# Swapping nanobody residues against a ferredoxin-type target

A tyrosine on a helix, flanked by a phenylalanine-bearing loop and a glutamate-rich strand, marks this site on a 2Fe-2S ferredoxin-type domain-containing protein from Acidobacteriota. The binder is a nanobody. Every structure and change in binding described here is predicted, and none is measured.

Target: MAAPTTLFRPFTRLVKITILGKEFEVPENNPLLRCFQYLAPEAISYGRFCWNGECQSCRISFDLGDESASRAAISCKLMVQDGMRINGLTSEIRYGLRTLDLPKADE

Starting nanobody: QVQLQESGGGLVQAGGSLRLSCAASGRTSSLYFMGWFRQAPGKEREFVATVFLRYDLTVYADFVKGRFTLSRDNAKNMVYLQMNSLKPEDTAVYYCGASRRGQIVTSPEGYDYWGQGTQVTVSS

This is the structural model for those sequences.
């Protein structure tokens, strides 16, 4: 467990995910929304996210590879996995990640 | 713009220690990561260690195995790489890099600014 004053859960390595086809390295052992915060700390930190699963603003859809089914989840409660492919984002998440030069989410 | 200056390289015998320093100047408030890479002759730049400046979180390459420690001076935009138990395989030019984006920090493509490098030579 992370120390009480530490924002991130403990990690020693980064795992690879894709967001709309673009690759990123994010902390292991952390919820996906925390990994988005790692990538875009200002926008995600000041975004309207509840961080407790109630508001649904952090919803995403993802799969784990070409033969896996796409699933919806709330990223504040979804622990990151190596190889996660994030294929759908809410408007709130897309805006929070605007500095990452992501492709349009139409796909 | 950001300028990076490395120092602290040199010649050391196997088993010895060195401390590398990297000073950042310019528009440093936009930086998310500062870290170290190394490049041996004929090889590509290889990730060593990086720190996420906002949260003071560090990541090390697997080969480090506790031999190197990344630290920083909170009052300055300085990062240090303490290298202990040095091996001849650690011989390389060590580069300080800095990133304004947190995309991929274990590859050189994730870094926007680089220093000129400092040579570390470990004799057997």
């Amino acid at each position: 467990m992370a120390a009480p004053t530490t924002l991130f859960r403990p990690f020693t390595r980064l795992v690879k995910i894709t967001i709309l086809g673009k690759e990123f390295e994010v902390p292991e052992n952390n919820p996906l929304l925390r990994c988005f915060q790692y990538l875009a700390p200002e926008a995600i930190s000041y975004g309207r996210f509840c961080w407790n699963g109630e508001c649904q603003s952090c919803r995403i859809s993802f799969d784990l590879g070409d033969e896996s089914a796409s699933r919806a989840a709330i990223s504040c409660k979804l622990m990151v996995q190596d190889g996660m492919r994030i294929n759908g984002l809410t408007s709130e998440i897309r805006y929070g990640l605007r500095t990452l030069d992501l492709p349009k989410a139409d796909e | 713009q950001v300028q990076l200056q490395e120092s602290g390289g040199g010649l050391v015998q196997a088993g010895g220690s060195l401390r590398l320093s990297c000073a950042a100047s310019g528009r440093t408030s936009s930086l998310y990561f500062m870290g170290w890479f190394r490049q041996a002759p004929g090889k590509e730049r290889e990730f060593v260690a990086t720190v996420f400046l906002r949260y003071d979180l560090t990541v090390y390459a697997d080969f480090v195995k506790g031999r190197f420690t990344l630290s920083r001076d909170n009052a300055k935009n300085m990062v240090y790489l303490q290298m202990n138990s040095l091996k001849p395989e650690d011989t390389a030019v060590y580069y300080c890099g800095a990133s304004r984006r947190g995309q991929i920090v274990t590859s050189p493509e994730g870094y926007d600014y680089w220093g000129q490098g400092t040579q570390v030579t470990v004799s057997s």

Numbering runs sequentially along each chain, without an antibody scheme. The nanobody's CDR1 and CDR2 loops meet target Y38 and P41, CDR2 also covers target F8, F11 and L14, and CDR3 lies along target E23 to E25. Each mutant is made from the current lead, the best nanobody so far, and compared with it.

## T106A

Q: What does T106A do in CDR3?

A: The modelled interaction gets weaker. T106 hydrogen-bonds to target E25 through both backbone and side chain. Alanine lacks the hydroxyl, which may explain why the mutant cannot be placed reliably.

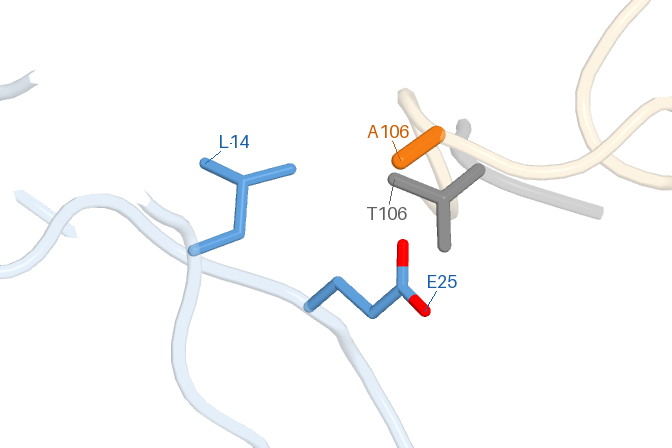
T106A beside target L14 and E25, with the old side chain gray, the new one orange and the target blue. In every panel, a dashed line is a polar contact in that particular model; the discussion ignores those that don't recur across predictions.

## V105F

Q: How does V105F fare?

A: It is disfavored by the calculation. V105 in CDR3 makes a backbone hydrogen bond to target E25. A bulky ring might disturb that alignment, though the mutant's placement is uncertain.

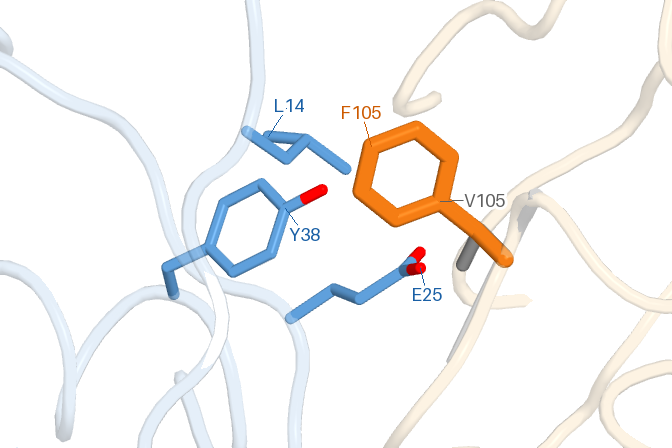
V105F laid onto the lead's pose, near target L14, E25 and Y38.

## Y32P+T58S+G102R

Q: What comes of Y32P+T58S+G102R, one swap in each CDR?

A: The mutant is a poorer predicted binder, with no settled position. Y32 rests on target P41, while T58 and G102 only graze target F11 and L39, respectively. Losing the aromatic ring or glycine's flexibility could be responsible.

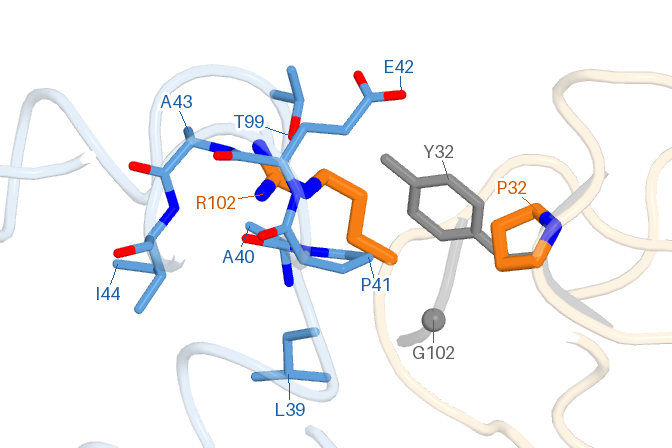
G102R and Y32P overlaid on the lead, near target L39, P41 and E42.

## I104Y

Q: What happens with I104Y in CDR3?

A: Binding becomes less likely, by the model. I104 lies against target E23, F24 and E25. Tyrosine may be too large there, but no dependable structure confirms this.

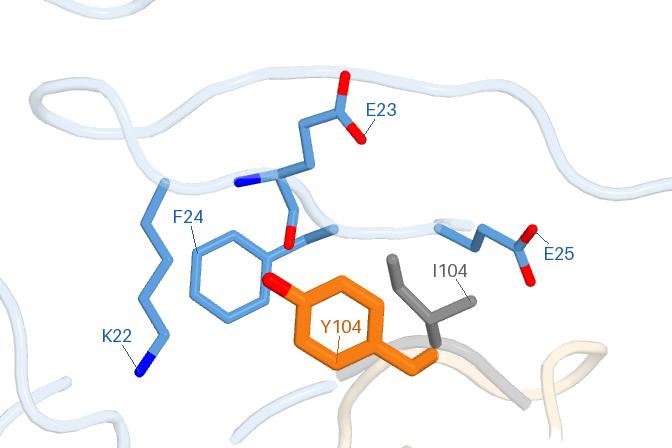
I104Y in the lead's pose, along target K22 to E25.

## F52L+I104R+T106D

Q: How does F52L+I104R+T106D compare?

A: The calculation disfavors it and leaves its docking unresolved. F52L removes a ring from target Y38 and P41, and the other swaps bring charges to the acidic strand. Repulsion between binder D106 and target E25 is one possible cost.

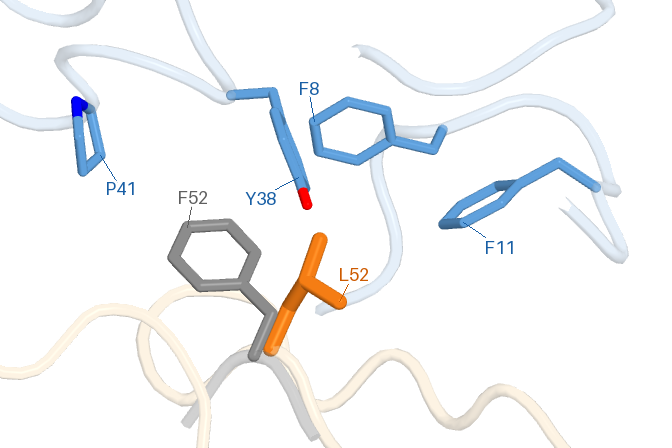
F52L among target F8, F11, Y38 and P41.

## L57E+V59I+I104F

Q: What is the effect of L57E+V59I+I104F?

A: Predicted binding weakens, and no clear arrangement emerges. In CDR2, L57 covers target F8 and F11, and V59 meets target L14. Glutamate probably suits this oily patch poorly, although the two larger side chains could also contribute.

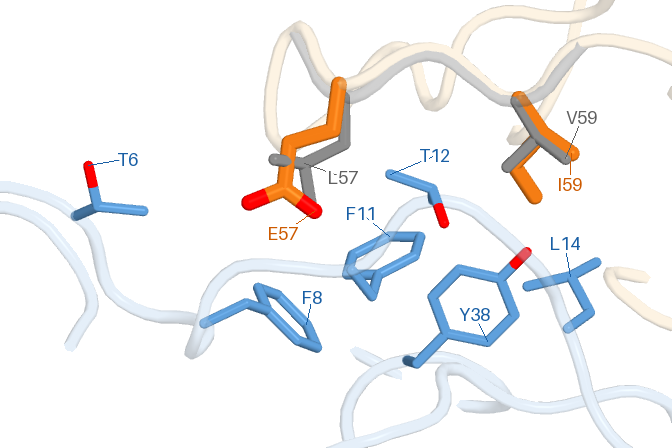
L57E and V59I superimposed on the lead, by target F8, F11 and L14.

## R54K+Y55D+I104P

Q: And R54K+Y55D+I104P?

A: This mutant is less likely to bind, by the model, and its contacts are uncertain. R54 forms a salt bridge with target E42, and Y55 lies on target L7, F8 and P41. Lysine keeps the charge, but aspartate gives up the ring, and proline may distort CDR3.

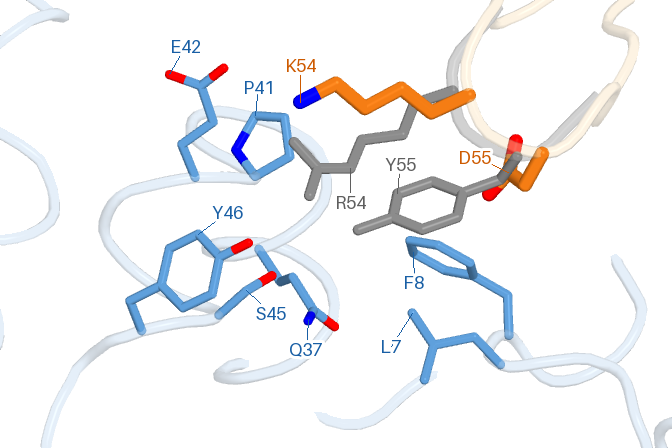
Y55D and R54K overlaid on the lead, near target F8, P41 and E42.

## F52G+Y55I+G102A

Q: What follows from F52G+Y55I+G102A?

A: The modelled interaction weakens, with no trustworthy pose. Two CDR2 rings disappear from around target P41, plausibly leaving a gap. The added methyl at binder position 102, near target L39, cannot be judged separately.

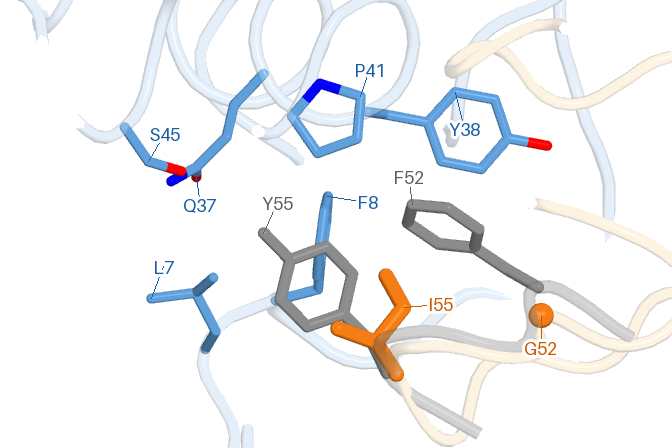
Y55I and F52G in the lead's pose, with target F8, Y38 and P41.

## F52N+R54N+T106A

Q: How does F52N+R54N+T106A fare?

A: The modelled interaction gets far stronger, and this mutant becomes the current lead. N52 stays against target Y38 and adds a hydrogen bond to its backbone, which a phenylalanine side chain cannot make. N54 keeps contact with target P41 but gives up the E42 salt bridge. A106 retains the backbone bond to target E25, and binder L57 now reaches target Y38. Since T106A alone is disfavored, the gain probably comes from CDR2, though neither asparagine is tested alone.

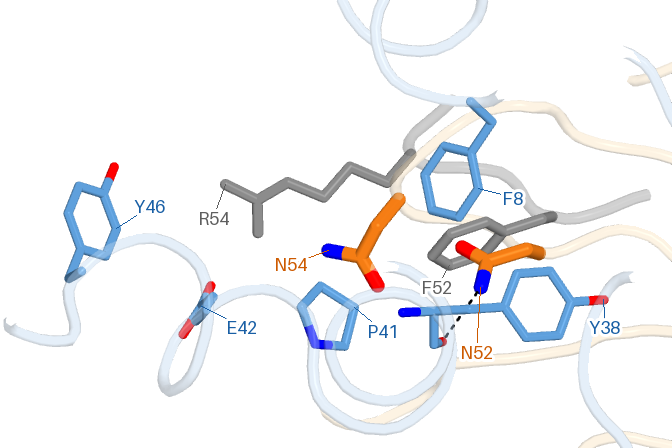
F52N and R54N beside target Y38, P41 and E42.

## I104N

Q: What does I104N do to the current lead?

A: It yields a much poorer predicted binder. I104 presses on target E25, whereas N104 only brushes target E23 and E25. Binder Q103 loses its backbone pairing with target E25, and binder R101 its salt bridge with target D101. A nonpolar side chain here seems to steady CDR3.

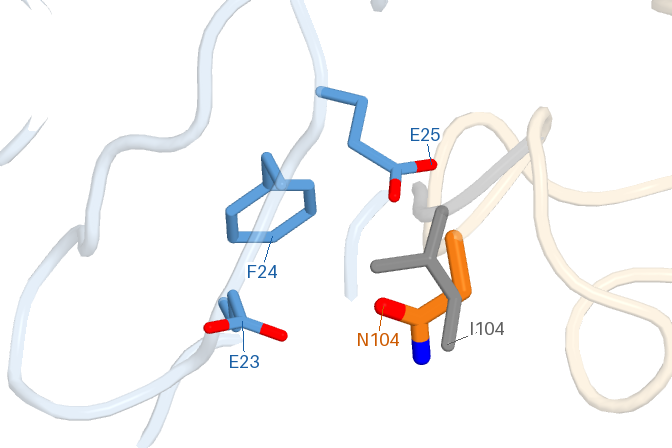
I104N beside target E23, F24 and E25.

## N52V

Q: What about N52V in CDR2?

A: The calculation strongly disfavors it and cannot place it with confidence. Valine is close to asparagine in size, but its side chain cannot hydrogen-bond to the backbone of target Y38, suggesting that this bond matters.

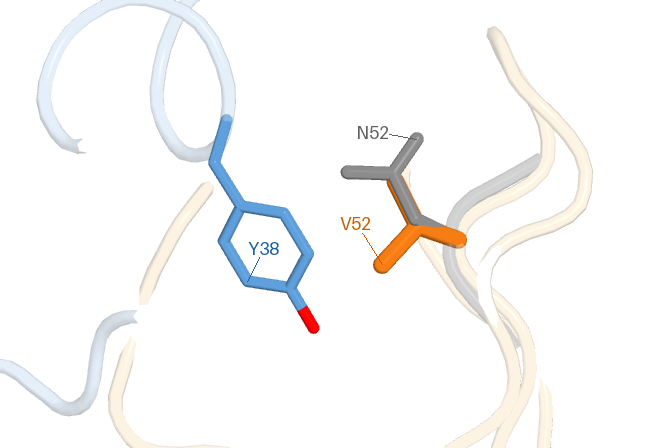
N52V laid onto the lead's pose, next to target Y38.

## F33I

Q: How does F33I in CDR1 compare?

A: Predicted binding gets weaker. F33 sits against target Y38, which isoleucine hardly reaches, and binder Y55 loses a hydrogen bond to target S45. A flat ring probably covers the tyrosine better.

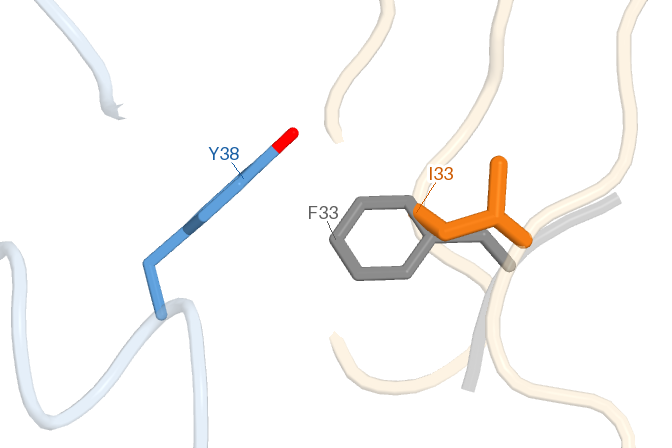
F33I beside target Y38.

## Y32R+Q103S+I104V

Q: What comes of Y32R+Q103S+I104V?

A: It is a better predicted binder, and all three swaps carry forward. R32 trades tyrosine's contact with target P41 for a hydrogen bond to the backbone of target L39. S103 loses a bond to the target E23 backbone but still touches F24 and pairs with E25. V104 remains nonpolar, meeting target E23 as well as E25. The salt bridge from binder R101 to target D101 disappears. These mixed changes do not single out a cause.

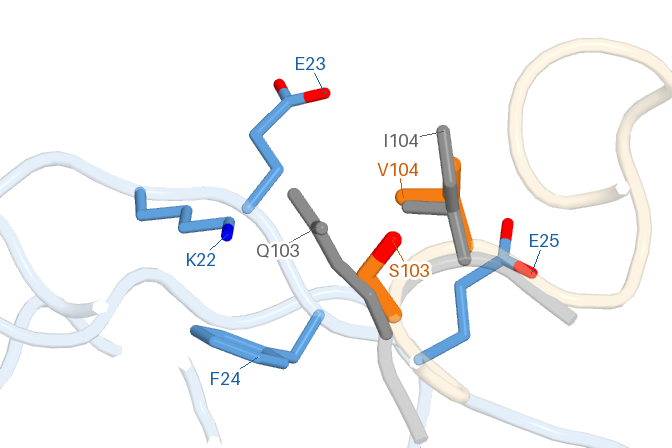
Q103S and I104V along target K22 to E25.

## V59F

Q: What happens with V59F in CDR2?

A: The mutant is far less likely to bind, by the model. V59 nestles against target F11 and L14. Phenylalanine may overfill that space, although no reliable complex shows it.

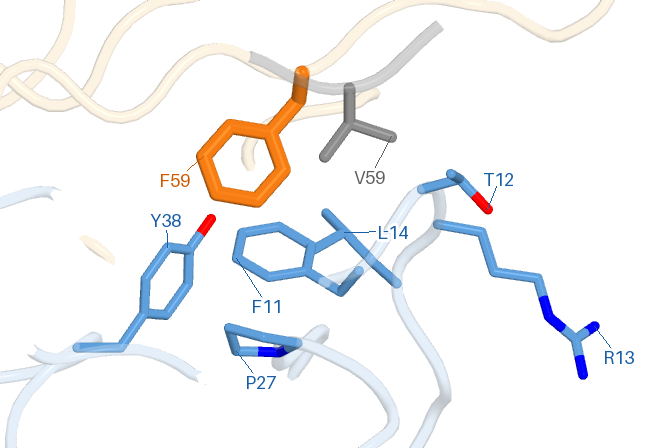
V59F near target F11, R13 and L14.

## V105P

Q: What is the effect of V105P in CDR3?

A: The calculation favors it, making it the current lead. Proline has no backbone NH and gives up valine's hydrogen bond to target E25. Instead it rests on target L14 and E25, while binder S107 gains a hydrogen bond to that glutamate. Its compact, rigid ring may fit where phenylalanine's bulk does not.

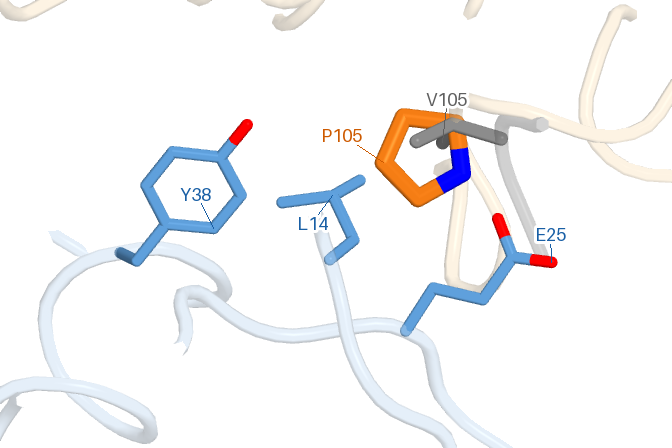
V105P beside target L14, E25 and Y38.

## F33Y+Y55R+P105E

Q: How does F33Y+Y55R+P105E fare?

A: The modelled interaction gets much weaker, and its geometry is uncertain. Y55R replaces a ring that touches target F8, Q37 and P41 and whose hydroxyl bonds to target S45. P105E puts a like charge beside target E25, and F33Y adds a hydroxyl near target Y38. Any of these could contribute.

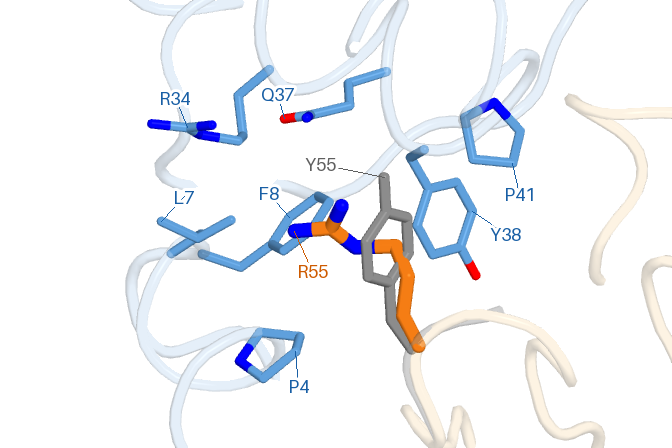
Y55R overlaid on the lead, among target F8, Q37 and P41.

## Y55E+L57V+S107G

Q: And Y55E+L57V+S107G?

A: This is a far poorer predicted binder, without a clear docking position. Besides replacing the Y55 ring with a charge, it shortens L57, which spans target T5, F8, F11 and Y38. It also removes the S107 hydroxyl that bonds to target E25. The losses may add up.

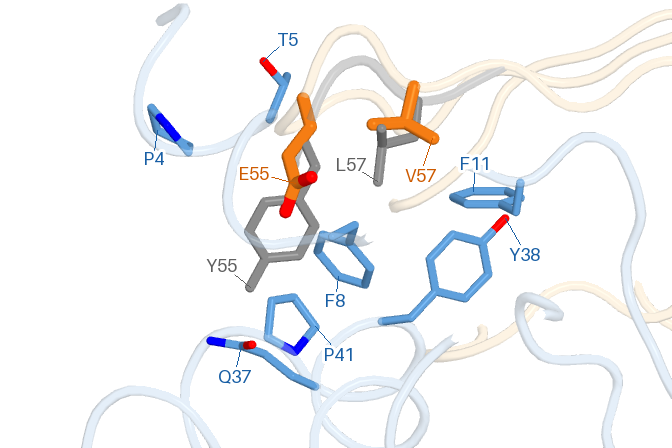
Y55E and L57V in the lead's pose, near target F8, F11, Y38 and P41.

## F33L

Q: What does F33L do?

A: Binding is less likely, by the model. Leucine loses the hold on target Y38 and finds no lasting partner. Binder P105 picks up contact with that tyrosine, while V104 loses target E23. As with isoleucine, being nonpolar seems insufficient here.

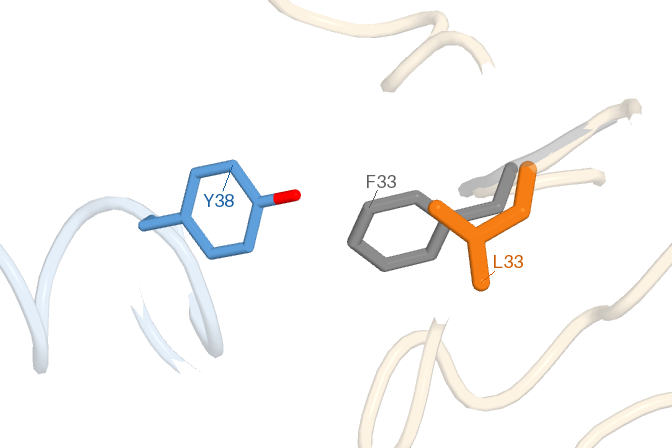
F33L beside target Y38.

## Y55K+S103K+A106Y

Q: How does Y55K+S103K+A106Y compare?

A: It is heavily disfavored by the calculation, which finds no convincing placement. The Y55 ring is removed, and two small residues whose backbones bond to target E25 become large. Lost packing and crowding are both plausible causes.

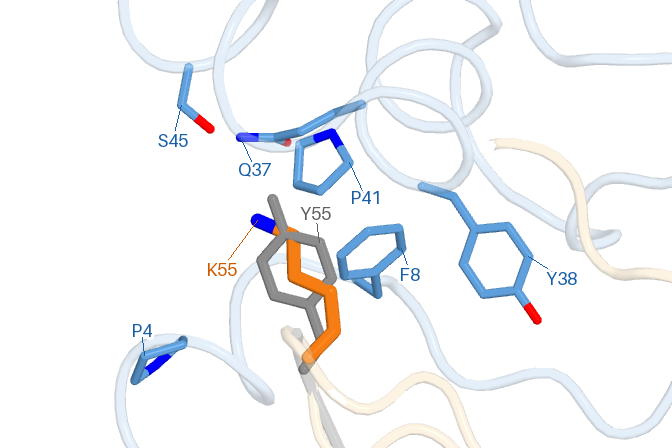
Y55K superimposed on the lead, near target F8, Q37, P41 and S45.

## The overall best design

The best design carries Y32R+F52N+R54N+Q103S+I104V+V105P+T106A. It is a far better predicted binder than the start, with a confidently modelled interface.

Final nanobody: QVQLQESGGGLVQAGGSLRLSCAASGRTSSLRFMGWFRQAPGKEREFVATVNLNYDLTVYADFVKGRFTLSRDNAKNMVYLQMNSLKPEDTAVYYCGASRRGSVPASPEGYDYWGQGTQVTVSS

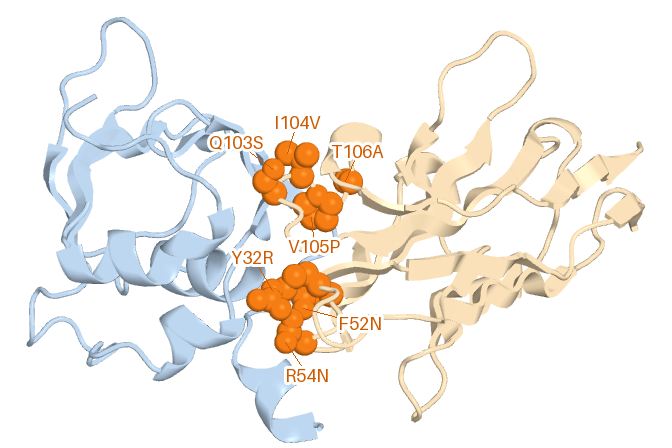
The final complex, with the target pale blue, the binder pale orange and side chains that differ from the start as orange spheres.

## What this target wants

At the helix, the predictions favor an aromatic F33 against target Y38 and a small, polar N52 bonding to that tyrosine's backbone. Binder N54 and R32 touch target P41, and in the final model R32 forms a salt bridge with target E42.

Over target F8, F11 and L14, they favor keeping binder Y55, L57 and V59: an aromatic ring and two modest aliphatic side chains. The evidence for Y55 and L57 comes only from combined swaps.

Along the strand, they favor compact CDR3 residues: S103 and A106 making backbone hydrogen bonds to target E25, nonpolar V104 and P105 lying against it, and S107 offering a hydroxyl.

The predictions argue against aromatic bulk at binder positions 59, 104 and 105, asparagine at 104, and aliphatic replacements for F33 or N52. Charges at 55, 57 and 103 to 106 appear only in disfavored mutants, always alongside other swaps.